Antibody Fv design against a DUF1540 domain-containing protein

Target, from unclassified Candidatus Epulonipiscium (possibly a single domain of the protein): MPRLICNVDTCGHHYDSLCGLNSIGITGSSATTDSETKCSNFITYAGASNSMTGGSLNLDVQCQAVNCTHNERQKCQADFISIAGINAFTESDTECSGFCPK

Starting Fv: VH: QVQLQQSGAELARPGASVKLSCKASGYTFTDYNISWVKQRTGQGLEWIGENAIYFGHVYHNEKFRGKATLTADKSSSTAYVQLSSLTSEDSAVYFCARLHNEYALDYWGQGTLVTVSA VL: DVLMTQTPLSLPVSLGDQASISCRSSQSLLDSDGDNLLEWYLQKPGQSPKLLIYKASNRFSGVPDRFSGSGSGTDFTLKISRVEAEDLGVYYCFQNRYLPATFGGGTKLEIK

This is the structural model for those sequences.
Amino acid sequence: MPRLICNVDTCGHHYDSLCGLNSIGITGSSATTDSETKCSNFITYAGASNSMTGGSLNLDVQCQAVNCTHNERQKCQADFISIAGINAFTESDTECSGFCPK
Amino acid sequence: QVQLQQSGAELARPGASVKLSCKASGYTFTDYNISWVKQRTGQGLEWIGENAIYFGHVYHNEKFRGKATLTADKSSSTAYVQLSSLTSEDSAVYFCARLHNEYALDYWGQGTLVTVSA
Amino acid sequence: DVLMTQTPLSLPVSLGDQASISCRSSQSLLDSDGDNLLEWYLQKPGQSPKLLIYKASNRFSGVPDRFSGSGSGTDFTLKISRVEAEDLGVYYCFQNRYLPATFGGGTKLEIK
Repeated sequence: MPRLICNVDTCGHHYDSLCGLNSIGITGSSATTDSETKCSNFITYAGASNSMTGGSLNLDVQCQAVNCTHNERQKCQADFISIAGINAFTESDTECSGFCPK
Repeated sequence: QVQLQQSGAELARPGASVKLSCKASGYTFTDYNISWVKQRTGQGLEWIGENAIYFGHVYHNEKFRGKATLTADKSSSTAYVQLSSLTSEDSAVYFCARLHNEYALDYWGQGTLVTVSA
Repeated sequence: DVLMTQTPLSLPVSLGDQASISCRSSQSLLDSDGDNLLEWYLQKPGQSPKLLIYKASNRFSGVPDRFSGSGSGTDFTLKISRVEAEDLGVYYCFQNRYLPATFGGGTKLEIK
């Protein structure tokens, strides 16, 4: 279960570089680069600030990007990952910066 | 052999700042995070925060936000903690420790004593 | 913050005795993989802490098999089946599931 950094400060689940969820999905089954991946749990949270509730340091990551070396049976086995997308407006503005092509 | 070599003891005045170093060897520095831990004399351990070296991010303990600034220099394989606006409460031993995702804090530095006195 | 409560605070033993140390967390440390993100560390006098047990029950490399960890969720135990002089010091439990990561208050293992 990777230790996660989330840079998507506009996401309603974002908390102090963490995700407030217990599990996230990474899409991009045909991805060959990190920019072709995205976080499927991104939400726009108009008028909301980042929650002050604590987040998990490690997070379950379900991953459709089968070309990633860290993907084992659609589960991320990386030790550390980062989700990029500063000022993301939609989930398409996010990406898994830990993507490592075969 | 994994080693974390910490800088020597510091004697400082109240209101000053000190920067403590933790030089890593025996592994690829950017593959692991570095945590910092405080221990006051005769007291328990407090987790200060963790530097995610590869990504350049810091997980903060809010208790130490503004007091402790965690940085790293990838080229010298060295992690740092800077303690600002020192008071007697900051007199302690400061440890660095390597965070392995499976094993947690698997290797520790020897600690650096910081003494703050008028 | 996740509160980590250790009992006892001090544990006097004779060499060769069995020792048992309890750690309780204010929140479950069980993750979705079924792992408990709890570690045990030993700090001998004048030394840095050393990892003994990770994920509640796994011995770190080089740790003698007289050390065993057990428990799940919020209740955890470290056992030493036969205390040796090198085992004396302060034992800390540590949760690294939730920000901020937190230590227990410590249990001092000492000779009667």

The site comprises strand residues R3 to I5, D60 and F80 to S82, together with the N-terminus and nearby loops, including D16 to L18 and G54 to N58. Antibody residues are marked HC (heavy chain) or LC (light chain) and numbered sequentially along each chain; unmarked residues are the target's. At the start, HC E50 and HC R65 form salt bridges with R3 and D16, and HC Y59 hydrogen-bonds to the L4 backbone while lying against I5, L18 and L57.

All structures and binding effects here are computed, and however plausible, none has been measured. Each mutant is compared with the parent, the best design up to that point.

1. HC N101->Q lengthens a CDR-H3 amide that hydrogen-bonds to N58 and the M1 backbone and rests against D79. Predicted affinity is essentially unchanged, and the parent stays. Glutamine makes the same contacts, so there appears to be room for the extra methylene.

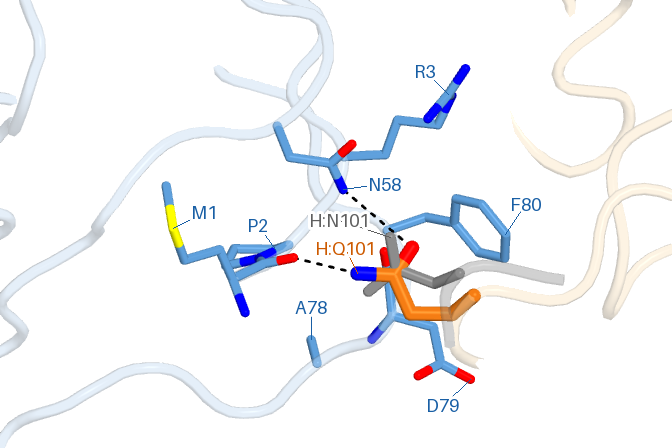
HC N101->Q near M1, N58 and D79, with the old side chain gray, the new one orange and target residues blue. Here and below, any dashes link polar atoms that lie close in one sampled model; the discussion ignores those that don't recur across predictions.

2. LC D31->S shortens and neutralizes a CDR-L1 residue lying against M1. The mutant underperforms in silico and is dropped. Serine still touches M1, so the contacts do not explain the loss. Aspartate may help shape the loop or favor the positively charged N-terminus.

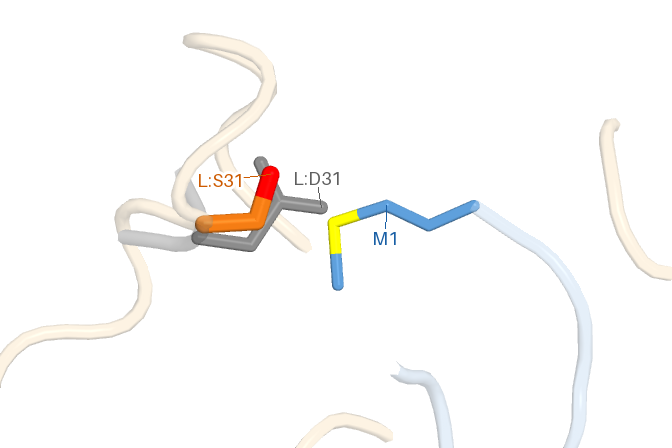
LC D31->S beside M1.

3. LC R97->Y replaces a CDR-L3 arginine that hydrogen-bonds to S56 and pairs backbone to backbone with L57. By the model, binding is about as likely as before, so arginine stays. Tyrosine trades the S56 bond for packing against S56 and N58, while the LC N96 backbone gains a bond to R3. The L57 pairing survives and may matter more than the side chain.

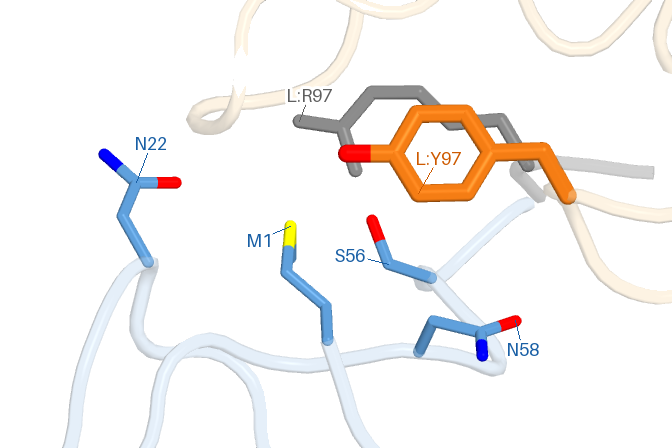
LC R97->Y with S56 and N58.

4. HC N101->S shrinks the residue that reaches M1, N58 and D79. The mutant performs on a par with the parent in silico and is not kept. Serine loses both hydrogen bonds and only grazes D79, suggesting that those bonds contribute little net, perhaps because water can substitute for them.

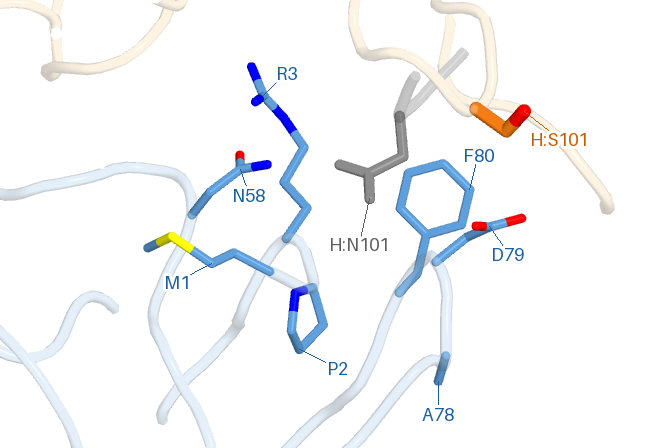
HC N101->S among M1, N58 and D79.

5. HC H57->W enlarges a CDR-H2 ring that sits on I5. Predicted affinity is lower, and histidine is retained. Tryptophan keeps I5 and adds packing and a hydrogen bond with S17; HC A52 also meets I5, and HC N101 bonds to the D79 backbone. These gains leave the decline unexplained, though fitting the bulky indole may carry a cost.

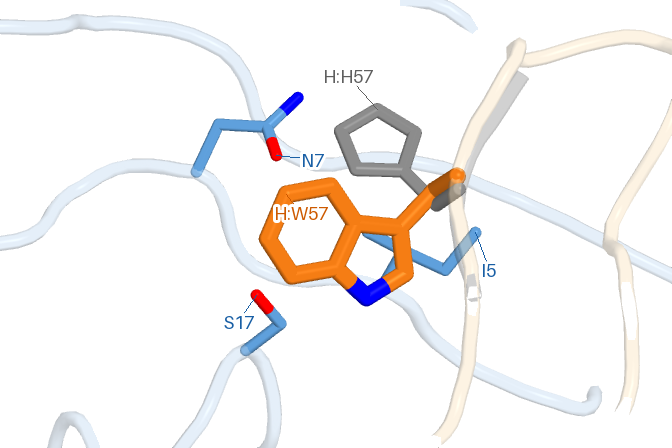
HC H57->W near I5, N7 and S17.

6. HC N101->H puts a ring in place of the amide that bonds to M1 and N58. Predicted affinity holds level, and the parent is unchanged. Histidine keeps only the D79 packing, while HC Y59 gains contact with R3. Again the hydrogen bonds look dispensable.

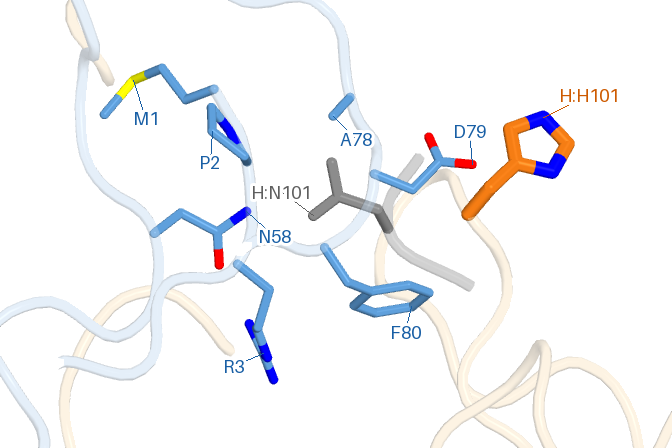
HC N101->H with M1, N58 and D79.

7. HC L99->F makes an aromatic residue of the CDR-H3 leucine that touches R3 and F80. This mutant outperforms the parent in silico and takes its place. Phenylalanine has the same two partners, but a flat ring probably suits both the arginine's guanidinium group and the aromatic F80 better. Elsewhere, hydrogen bonds appear between HC N101 and the D79 backbone and between LC Q27 and T53.

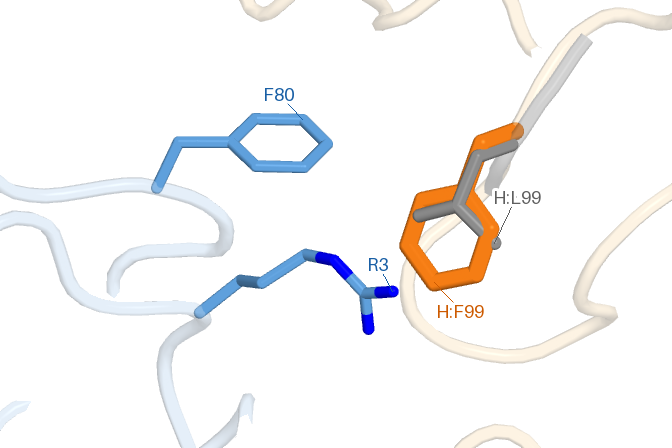
HC L99->F with R3 and F80.

8. LC L99->N swaps in a polar side chain of similar size where CDR-L3 meets L18 and L57 and pairs with the G55 backbone. The mutant is less likely to bind, by the model, so leucine stays. Those contacts persist, although the LC Q27 bond to T53 disappears. The likely cost is stripping water from an amide to set it against two leucines.

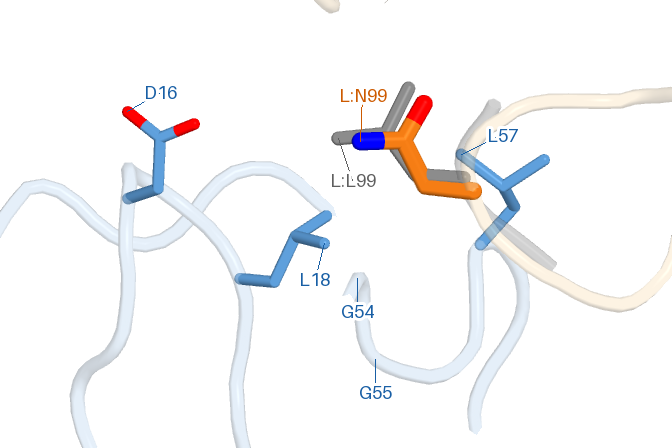
LC L99->N near L18, G55 and L57.

9. HC F55->Y adds a hydroxyl to the CDR-H2 ring that covers I5, F80, I81 and S82. Predicted affinity is higher, and the mutant becomes the parent, carrying HC F99 with it. Tyrosine keeps all four contacts, reaches S97 and hydrogen-bonds to the F80 backbone, probably anchoring a ring that already fits. The gain comes despite loss of the LC Q27 bond to T53.

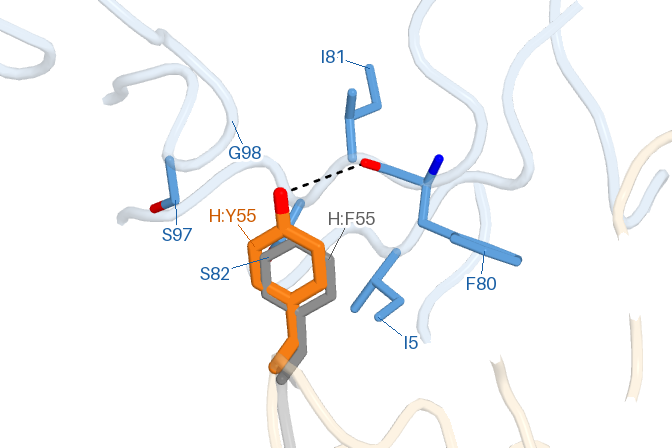
HC F55->Y with I5, F80, I81, S82 and S97.

10. HC V58->I adds a carbon to a CDR-H2 residue with no persistent target contact. The model finds the two about equally likely to bind, and valine is kept. Isoleucine does not engage the target either, which probably explains the indifference. HC E50 loses its packing against R3 without evident cost.

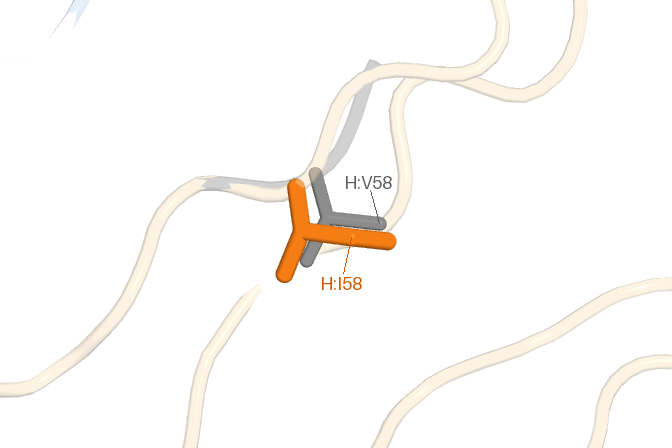
HC V58->I, with no target residue close enough to be drawn.

11. LC R97->E reverses the charge of a residue whose only steady contact in this parent is the backbone pairing with L57. Predicted affinity is about the same, so the mutation is not adopted. The pairing remains, and glutamate adds hydrogen bonds with S56 and N58. The LC N96 backbone bonds to R3 and N58, while HC N101 loses its N58 bond. With arginine, tyrosine and glutamate all tolerated, the backbone seems to do the work.

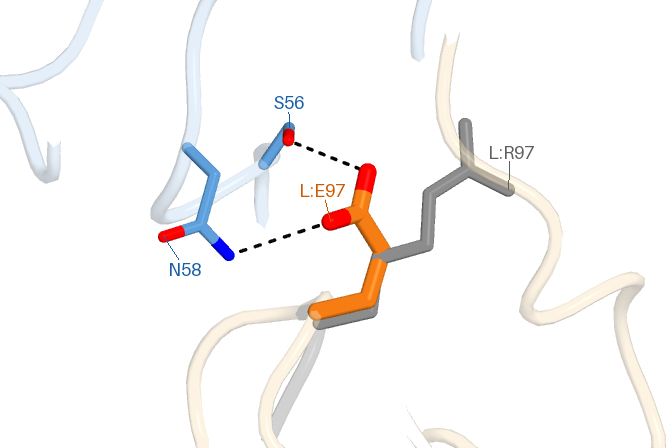
LC R97->E beside S56 and N58.

12. HC Y55->H puts a smaller, more polar ring where tyrosine spans I5, F80 to S82 and S97. The mutant underperforms in silico, and tyrosine stays. Histidine retains I5, I81 and S82 but loses S97, the F80 packing and the backbone hydrogen bond. Reaching F80 appears to need a longer side chain.

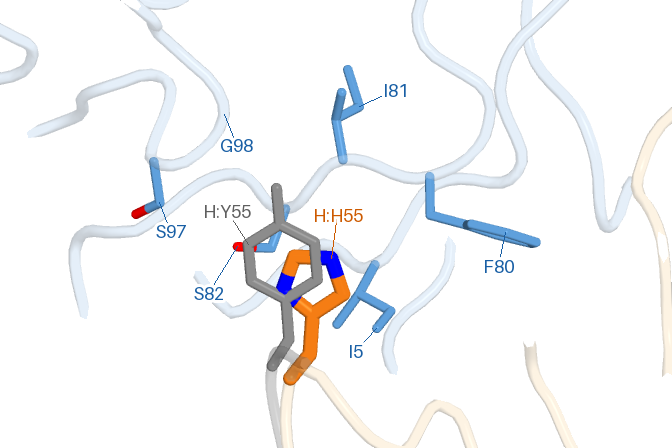
HC Y55->H with I5, F80, I81, S82 and S97.

13. HC N101->E introduces a negative charge where asparagine now bonds to N58 and the M1 and D79 backbones and touches D79 and F80. By the model, this mutant is less likely to bind, and it is discarded. Glutamate keeps only its contact with D79, and HC E50 loses packing on R3. Since serine and histidine shed hydrogen bonds harmlessly in an earlier parent, repulsion from D79 is the likelier cause.

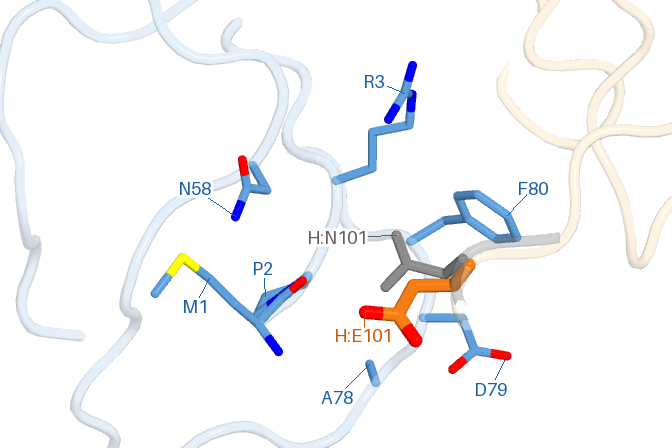
HC N101->E near M1, N58, D79 and F80.

14. HC Y32->Q removes a CDR-H1 ring that only brushes F80. Performance in silico is comparable, and the parent stands. Glutamine is just as peripheral, so the ring probably adds little to the interface. HC Y59 picks up contact with R3.

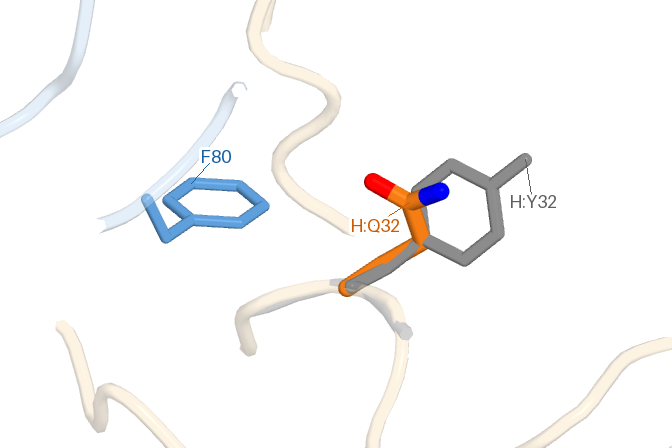
HC Y32->Q near F80.

15. LC Y98->L exchanges the CDR-L3 ring resting on S56 for a branched aliphatic chain. Predicted affinity barely moves, and tyrosine is retained. Leucine touches both G54 and S56, small loop residues that presumably offer either side chain little to grip.

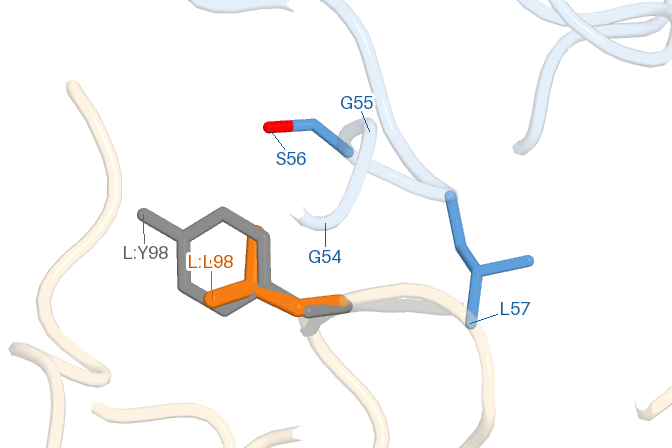
LC Y98->L beside G54, G55, S56 and L57.

16. HC F99->Y adds a hydroxyl to the ring contacting R3 and F80. The mutant matches the parent in silico, so phenylalanine stays. Tyrosine keeps both contacts and adds a hydrogen bond to R3, whose benefit may be offset by desolvating the hydroxyl. The ring itself seems to be what counts.

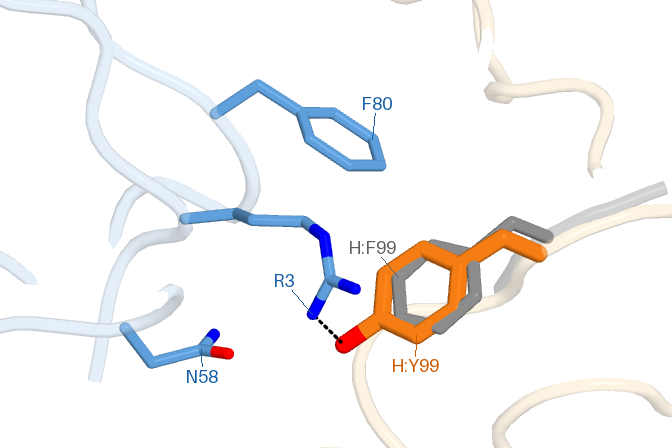
HC F99->Y with R3, N58 and F80.

The best design is mutant 9, which combines HC L99->F and HC F55->Y. It outperforms the starting Fv by a large margin in silico, although confidence in its predicted interface is only moderate.

Final Fv: VH: QVQLQQSGAELARPGASVKLSCKASGYTFTDYNISWVKQRTGQGLEWIGENAIYYGHVYHNEKFRGKATLTADKSSSTAYVQLSSLTSEDSAVYFCARFHNEYALDYWGQGTLVTVSA VL: DVLMTQTPLSLPVSLGDQASISCRSSQSLLDSDGDNLLEWYLQKPGQSPKLLIYKASNRFSGVPDRFSGSGSGTDFTLKISRVEAEDLGVYYCFQNRYLPATFGGGTKLEIK

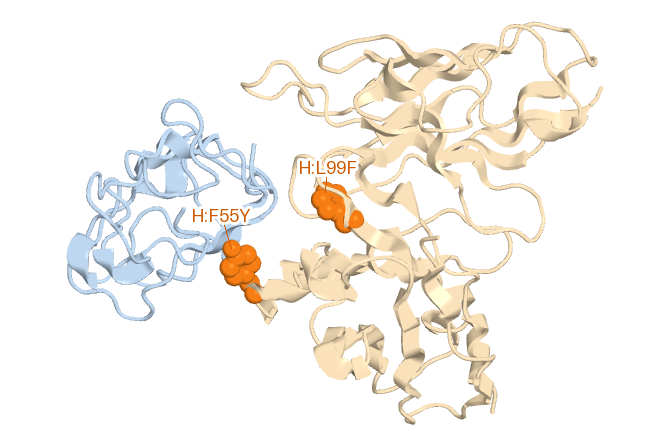
The final complex, with the target pale blue, the Fv pale orange and side chains that differ from the start as orange spheres.

The predictions favor aromatic side chains around R3 and F80: phenylalanine or tyrosine at HC 99, and at HC 55 a tyrosine that covers I5 and F80 to S82 while bonding to the F80 backbone. They also favor leucine at LC 99 against L18 and L57, histidine over tryptophan at HC 57, and aspartate over serine at LC 31. HC Y59 and the salt bridges from HC E50 to R3, HC R65 to D16 and LC D33 to K75 remain in the final interface but are untested by mutation.

HC 32, HC 58, LC 97 and LC 98 tolerate the substitutions tried, and HC 101 accepts several neutral polar residues. The model disfavors an acid next to D79, an amide against L18 and L57, and a ring at HC 55 too short to reach F80. Extra hydrogen bonds alone are a poor guide to predicted affinity at this site.